Antibody Fv design against Caur_2542

The target is the UPF0173 metal-dependent hydrolase Caur_2542 from Chloroflexus aurantiacus.

Target, whose residues carry no prefix: MATLGRNVTITLIGHGTFHLTTPEGRNILIDAWVDGNPVCPEPWKARVRENLAAIFVTHGHFDHIADLVDLARETGATVVCQYDMVPYLEGEGIPAAQLVGFNKGGTVTVADVRATMTTAHHSSTIYENGQIINLGTAAGYVLRFSNGFTVYHTGDTCVTMDMQIIGELYRPDLVILPIGDHFTMDPRQAAYALKLIGAKYAIPEHYGTFPILTGTPEALIEHCREFGVTTEVIALKPGESVS

Starting Fv, numbered sequentially along the heavy (H:) and light (L:) chains: VH: EVQLVQSGAEVKKPGESLRISCKGSGYSFTSYYMHWVRQAPGQGLEWMGGINPSGGSTGYNQKFQGRVTISADKSISTAYLQWSSLKASDTAMYYCARLGYDFRGPFYFDYWGQGTLVTVSS VL: AIQLTQSPSSLSASVGDRVTITCSATQSVRYMHWYLQKPGQSPQLLIYLGSNRASGVPDRFSGSGSGTDFTLKISRVEAEDVGVYYCMQALRYPYTFGQGTKVEIK

This is the structural model for those sequences.
């Protein structure tokens, strides 16, 4: 098991959903596909609900928000999302007091985490009753913990030069980024993203869950060598943690 | 055009083993999950589990966990449902079904096999 | 597991009638799918994601609903619509079907 040594525990729940325990012992979730997630281990369905302080939402696609409303209502967790998602989520039954909406470039503090919303280049819609509902633009997050450890979760995206700016301004220690191809970056594009960001660690996500998502951590590592990227790739299995 | 063709009907005794098959054609077999659904005589549909044929990972309805094994041979575009020891209660029609999806996300069975009738009687 | 209850369990209709089938879930689901199993046939996809008609499905079929309550309607039933209709959710494992609604055509 790899060791970060920074009092942050990061667990892959499955696909693009992550559970983090902060240095102050607070539990947060990034995205919310749990109960119907074909790769989510059974014990973690209960564990994601335990003492959950916040849910950070990258965008409104089904594979990222399927369980969001239920989890928020069951746990009382603060839901942190792009501003234009708030009216939709309130209408779905999340109390206004639990919703924190903001936008790209802004920073909010929730639990012991300072979260800055970043760009991501992806659609953000849901389908409901014959209508495609626009939930704003997709987002990433720079999460700065109380001890200075910094995680950049790119969200679903292509590679973009914005990642170089984010790397320079925030110097993230660890990046979580998609490698699955088809709907997001493939492994070669993701290796280039790591070059632009310059983080010490990377956790690949959003691969293998659907068969069409053919990217692999091995291909990512190979392309990191191609570009001279020294970022250490930590390929978690669902339910596996690094801390 | 997408087709799912299943192996023929089976008559078995309790305690015997059995493997039935589902061959997919007209699409990239490894790009879609393949699932199994059973229908006991006179009853409704019941989801059993499925497989990602690219890497071989499986998921089961807990009711059938340990009772059946789902597998695939991607070199011949074929999925399998297997029992090591049949019971009379396994008498049913068994369908394979391809799990469809689109950019809106959720799953549905878009194509079904013709069914394989399994009869288990002493 | 999310249980789906259809109503009615069976019905008999004349050609040209309007048919309504409901599906109630024990927990909120976002999307409901509908299947038709004609006599002696395997199930076939009819409606997916609540309201989208599968390829080749006539526009007399429509789906609606949200949350826990979903409806399938046939605006003018035809003789070929005989069979058992099933609702299905695939939001959470285990995937579940309703118990079925048998439609007979007089």
């Amino acid at each position: 098991m790899a060791t970060l040594g920074r009092n942050v525990t990061i667990t892959l729940i499955g696909h693009g959903t992550f559970h983090l325990t902060t240095p102050e012992g607070r539990n947060i979730l990034i995205d919310a596909w749990v109960d119907g997630n074909p790769v989510c281990p059974e014990p973690w369905k209960a564990r994601v609900r335990e003492n959950l302080a916040a849910i950070f939402v990258t965008h409104g696609h089904f594979d990222h928000i399927a369980d969001l409303v239920d989890l928020a209502r069951e746990t009382g967790a603060t839901v942190v999302c792009q501003y234009d998602m708030v009216p939709y989520l309130e209408g779905e039954g999340i109390p206004a007091a639990q919703l924190v909406g903001f936008n790209k470039g802004g920073t909010v503090t929730v639990a012991d985490v300072r979260a800055t919303m970043t760009t991501a280049h992806h659609s953000s819609t849901i389908y409901e009753n014959g209508q495609i509902i626009n939930l704003g633009t997709a987002a990433g997050y720079v999460l700065r913990f109380s001890n200075g450890f910094t995680v950049y979760h790119t969200g679903d995206t292509c590679v973009t030069m914005d990642m170089q700016i984010i790397g320079e301004l925030y110097r993230p220690d660890l990046v979580i980024l998609p490698i699955g191809d088809h709907f997001t970056m493939d492994p070669r594009q993701a290796a280039y993203a790591l070059k632009l960001i310059g983080a010490k660690y990377a956790i690949p996500e959003h691969y293998g869950t659907f068969p069409i998502l053919t990217g692999t951590p091995e291909a990512l590592i190979e392309h990191c060598r191609e570009f001279g990227v020294t970022t250490e790739v930590i390929a978690l299995k669902p339910g596996e943690s690094v801390s | 055009e997408v087709q799912l063709v299943q192996s023929g009907a089976e008559v078995k005794k309790p305690g015997e083993s059995l493997r039935i098959s589902c061959k997919g054609s007209g699409y990239s077999f490894t790009s879609y999950y393949m699932h199994w659904v059973r229908q006991a005589p006179g009853q409704g549909l019941e989801w059993m589990g499925g497989i990602n044929p690219s890497g071989g990972s499986t998921g089961y309805n807990q009711k059938f966990q340990g009772r059946v094994t789902i597998s695939a041979d991607k070199s011949i575009s074929t999925a399998y449902l297997q029992w090591s020891s049949l019971k009379a209660s396994d008498t049913a029609m068994y369908y394979c079904a391809r799990l469809g999806y689109d950019f809106r996300g959720p799953f549905y069975f878009d194509y079904w096999g013709q069914g394989t009738l399994v009869t288990v009687s002493s | 597991a999310i249980q789906l209850t259809q109503s009615p369990s069976s019905l008999s209709a004349s050609v040209g009638d309007r048919v309504t089938i409901t599906c109630s879930a024990t927990q909120s689901v976002r999307y409901m799918h509908w299947y038709l199993q004609k006599p002696g046939q395997s199930p076939q996809l009819l409606i997916y994601l609540g309201s989208n008609r599968a390829s080749g499905v006539p526009d007399r079929f429509s789906g609606s609903g949200s949350g826990t309550d979903f409806t399938l309607k046939i605006s003018r039933v035809e003789a070929e619509d005989v069979g058992v209709y099933y609702c299905m959710q695939a939001l959470r494992y285990p995937y579940t079907f309703g118990q079925g609604t048998k439609v007979e055509i007089k």

All structures and binding outcomes here are predictions, with no measurements behind them.

What does H:Q65K+H:G105Y+L:R30S do to the starting design, our first baseline? Framework residue H:Q65 has no steady contact, H:G105 grazes F62, and L:R30 brushes I65, A66, Y88 and I126. The modelled interaction gets far weaker, and the baseline stays. No reliable pose emerges, so contacts cannot identify the cause.

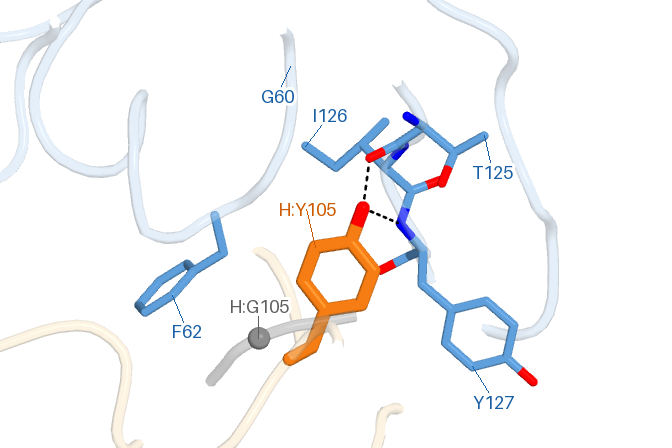
H:G105Y near F62, I126 and Y127, with the old side chain gray, the new one orange and target residues blue. Only one of the repeated predictions is pictured each time, with dashes for its possible hydrogen bonds; only those that persist from model to model count as bonds in the text.

How does L:R92H fare? This CDR-L3 arginine rests against D35 and G36 and forms salt bridges with D35, D67 and D70. The change is predicted to be harmless but is not kept. Histidine hydrogen-bonds to the same aspartates, which may compensate for the lost bridges.

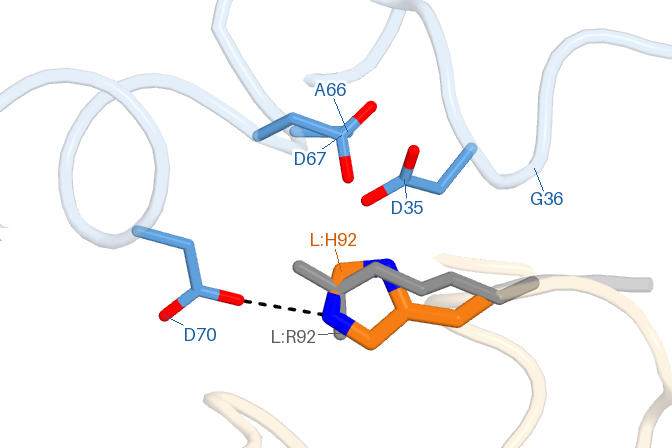
L:R92H beside D35, D67 and D70.

What about H:R104Q+H:P106V in CDR-H3, where arginine lies against Y127 and proline against F62? Predicted binding hardly moves, and the baseline stands. Valine keeps the F62 contact, while glutamine meets F62 and I126 and hydrogen-bonds to the D63 and Y127 backbones. Lost light-chain packing on Y127 may cancel these gains.

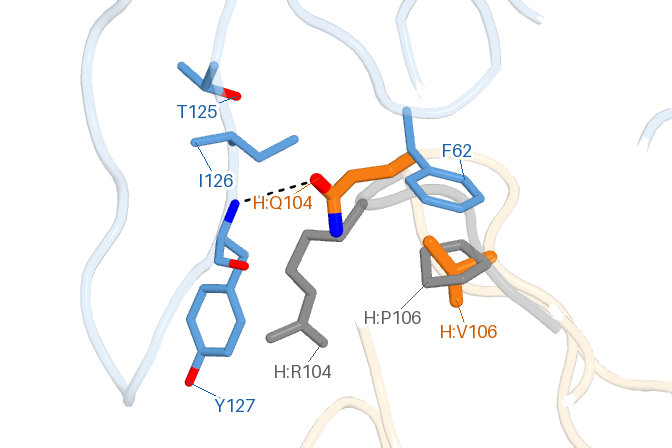
H:R104Q+H:P106V with F62, I126 and Y127.

What follows from L:R30K+L:Y31W in CDR-L1? The arginine only skims the target, while the tyrosine touches F62 and Y127 and bonds to the Y127 backbone. The modelled interaction gets far stronger, making this the baseline. Lysine forms salt bridges with E92 and E128 and a hydrogen bond with Y88. Tryptophan covers F62 and I126 and retains the backbone bond. Charge pairing, a larger nonpolar surface or both could be responsible.

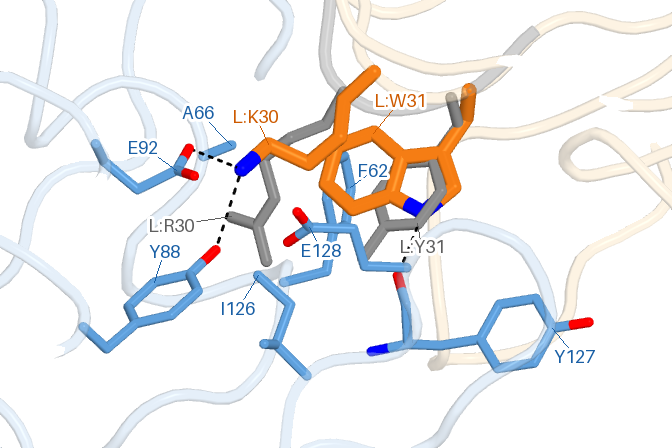
L:R30K+L:Y31W with F62, Y88, E92, I126 and E128.

How does the design respond to H:F107W+L:L91W? H:F107 sits against W33, P38 and F210, and L:L91 against F62. The pair is predicted to be harmful and is dropped. H:W107 keeps those partners, L:W91 reaches A66 and D67, and both hydrogen-bond to the G36 backbone. However, the pose shifts, and heavy-chain contacts lost elsewhere, on P38, F183 and P211, may outweigh the additions.

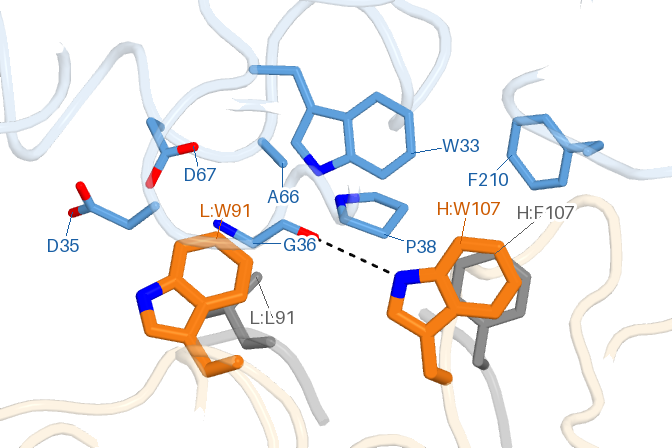
H:F107W+L:L91W with W33, G36, P38, D67 and F210.

Does H:F103Y+L:G50A matter? H:F103 nestles among F183, F210 and I212, while L:G50 in CDR-L2 has no lasting contact. The modelled interaction becomes much weaker, so neither is kept. Tyrosine leaves that patch and merely grazes I132, and alanine finds no partner. A hydroxyl may suit the nonpolar patch poorly, although an indirect effect of alanine remains possible.

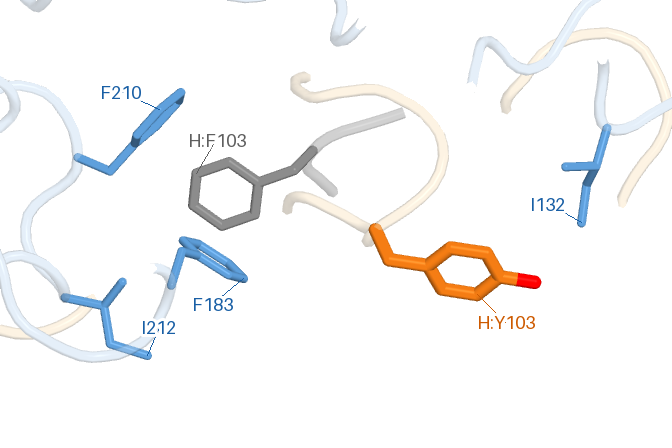
H:F103Y with I132, F183, F210 and I212.

What comes of H:S31D+L:S28K+L:S55T? Of these serines, only H:S31 in CDR-H1 reaches the target, lightly, at P211. The set is predicted to be harmless, and the baseline is unchanged. Aspartate settles against P211, lysine bonds to the E92 backbone, and threonine stays unengaged. L:K30 loses its E128 salt bridge, perhaps offsetting the gains.

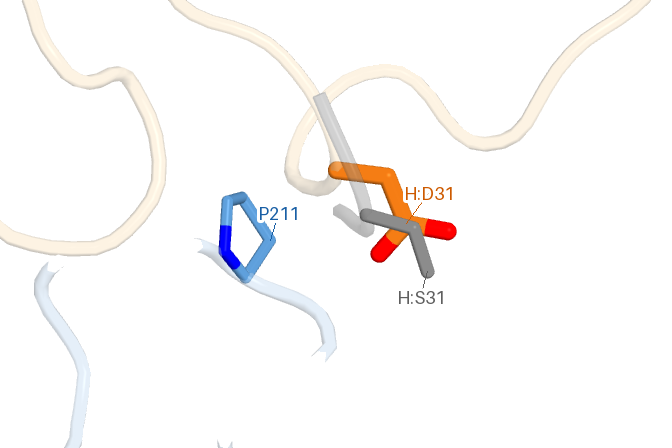
H:S31D beside P211.

What if H:P106A+L:L91W replaces two residues that both lean on F62? Predicted binding falls sharply, and the pair is discarded. There is no dependable pose to explain why. Valine at H:106 is tolerated in an earlier trial, so alanine may be too small, but the tryptophan could also be responsible.

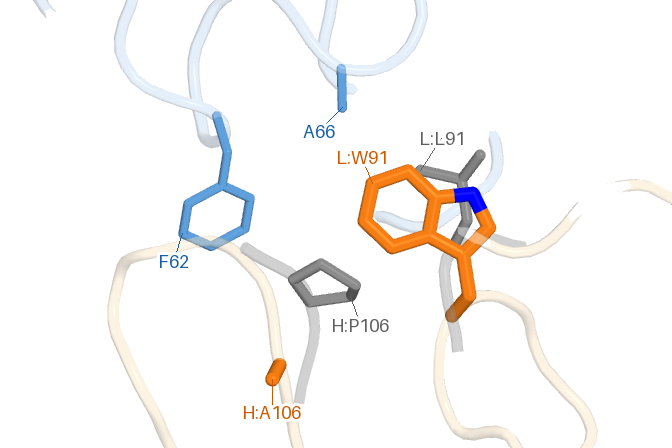
H:P106A+L:L91W with F62 and A66.

Where does H:S31D+L:S28K+L:L91W lead? In the baseline, H:S31 grazes P211, L:S28 has no steady partner, and L:L91 touches F62. The modelled interaction is about as strong as before, and the set is not adopted. In a shifted pose, aspartate meets I212, lysine forms a salt bridge with D70, and tryptophan spans D35, G36, A66 and D67. The new charged residues may help accommodate the bulky ring.

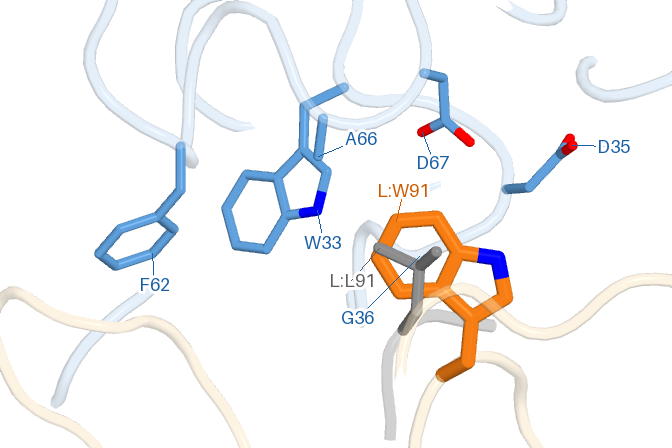
L:L91W with D35, G36, F62, A66 and D67.

What is the effect of H:G59K alone, at a CDR-H2 glycine with no steady contact? It is predicted to be helpful and joins the baseline. Lysine lies along P38 and hydrogen-bonds to the C40 backbone. Its long side chain apparently gains enough to outweigh the like charge of nearby K45.

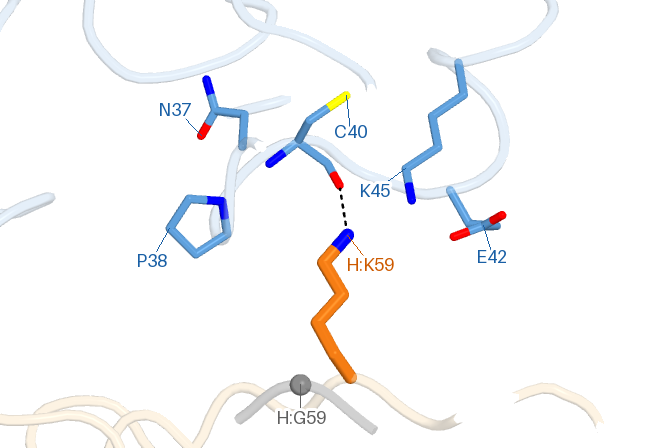
H:G59K with P38, C40 and K45.

How does H:S57Y+H:K59G+L:L91F compare? H:S57 lacks a steady partner, H:K59 holds P38 and C40, and L:L91 now only brushes D35, G36, F62 and A66. A far weaker modelled interaction leaves the baseline in place. Tyrosine reaches V39 and phenylalanine meets F62 and A66, but glycine gives up the lysine's contacts, and H:F103 loses F183 and F210. Those losses probably contribute.

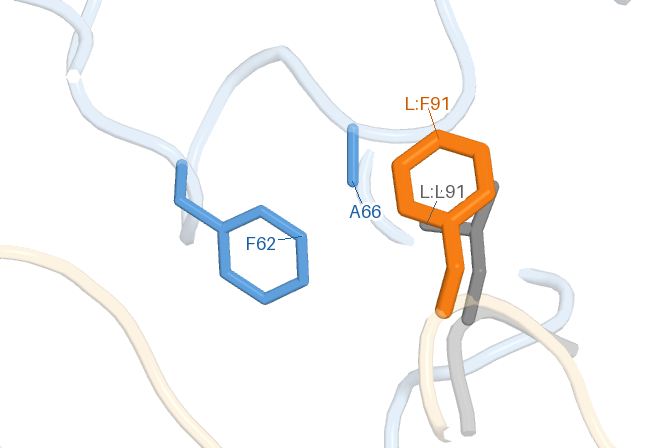
L:L91F beside F62 and A66.

And H:K59G+L:L91W, replacing the same P38-bound lysine and lightly engaged leucine? This is predicted to be very harmful and is not carried forward. Glycine has no steady contact, tryptophan rests on G36 and F62, and the pose shifts. Removing the lysine likely explains part of the decline, and displaced heavy-chain contacts may add to it.

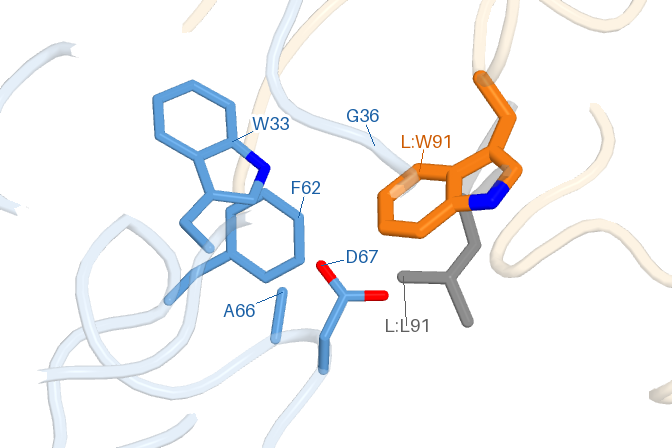
L:L91W with W33, G36 and F62.

What happens with H:S31D+H:S54Y+H:G55S+L:S28K+L:L91W? H:S31 grazes P211, L:L91 skims D35, G36, F62 and A66, and the others have no steady contacts. The modelled interaction gets slightly stronger, and this becomes the baseline. The pose shifts, with H:D31 on I212, H:Y54 on T214, L:K28 bridging to D70, and L:W91 across D35, G36, A66 and D67. H:S55 remains unengaged. H:K59 loses P38 and C40, which may limit the gain, and no single change can take the credit.

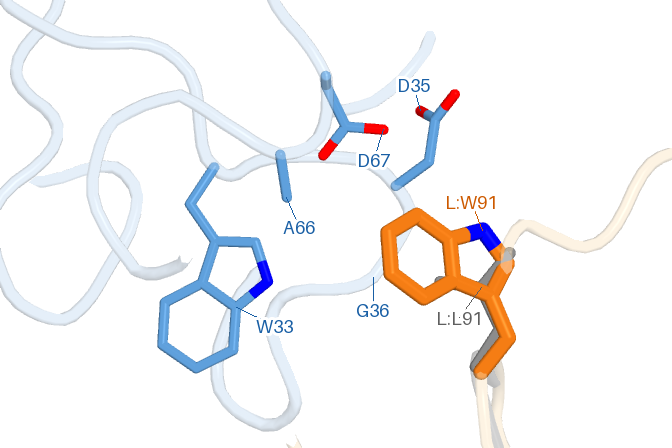
L:L91W with D35, G36, A66 and D67, the old binder laid onto the new pose.

What does L:W91Q do, replacing the ring that spans D35, G36, A66 and D67? The modelled interaction gets weaker, so tryptophan stays. Glutamine retains only D35, and the salt bridge from L:K28 to D70 disappears. In this pose, the broad ring seems to supply packing that a smaller polar side chain cannot.

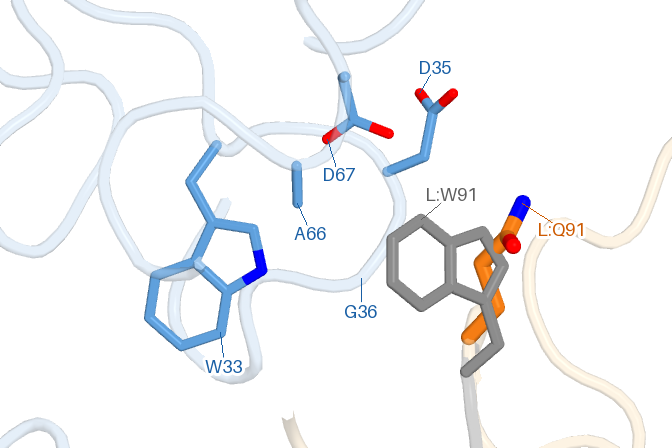
L:W91Q with D35, G36, A66 and D67.

Does H:S28T+H:S57D+L:S55T make a difference, at serines without steady target contacts? The set is predicted to be harmless, and the baseline remains. None of the replacements engages the target either, which probably explains the result.

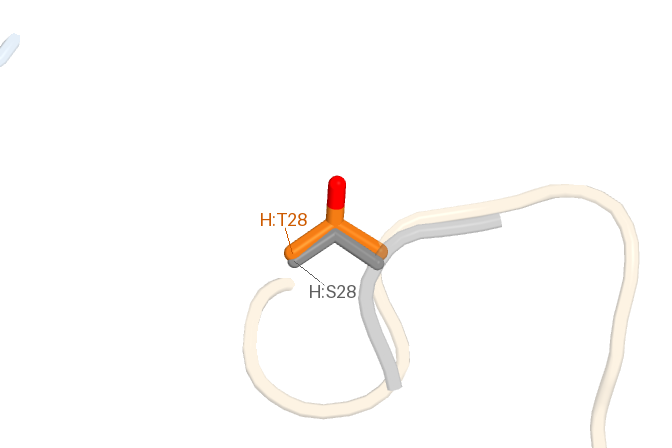
H:S28T, with no target residue near enough to draw.

The best design carries H:S31D+H:S54Y+H:G55S+H:G59K+L:S28K+L:R30K+L:Y31W+L:L91W. Its interface is confidently modelled, and its predicted interaction is far stronger than that of the start.

Final sequence: VH: EVQLVQSGAEVKKPGESLRISCKGSGYSFTDYYMHWVRQAPGQGLEWMGGINPYSGSTKYNQKFQGRVTISADKSISTAYLQWSSLKASDTAMYYCARLGYDFRGPFYFDYWGQGTLVTVSS VL: AIQLTQSPSSLSASVGDRVTITCSATQKVKWMHWYLQKPGQSPQLLIYLGSNRASGVPDRFSGSGSGTDFTLKISRVEAEDVGVYYCMQAWRYPYTFGQGTKVEIK

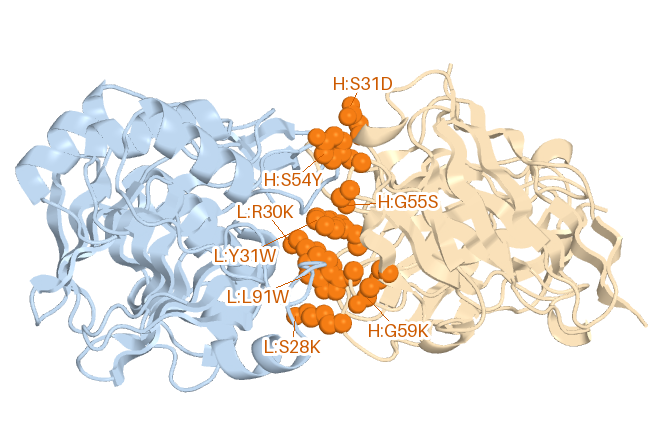
The whole final complex, with the target pale blue, the binder pale orange and side chains that differ from the start as orange spheres.

The predictions favor aromatic and nonpolar side chains against the target's loops: H:Y33 on P211, with a hydrogen bond to the T209 backbone, H:Y101 and H:F107 on F210, H:F107 and L:Y93 on P38, and proline or valine at H:106 on F62. In the final pose, they prefer tryptophan to glutamine at L:91, alongside a lysine at L:28 that pairs with D70.

They also favor L:K30 together with L:W31, and lysine over glycine at H:59. These benefits appear before the pose shifts, however, and their original contacts largely vanish afterwards, with L:K30 moving to A66.

The predictions argue against enlarging L:91 without supporting changes, since it is tolerated only in designs that also carry H:S31D+L:S28K. H:F103Y, H:G105Y, H:P106A and H:F107W also deserve caution, although each is tried only alongside other changes.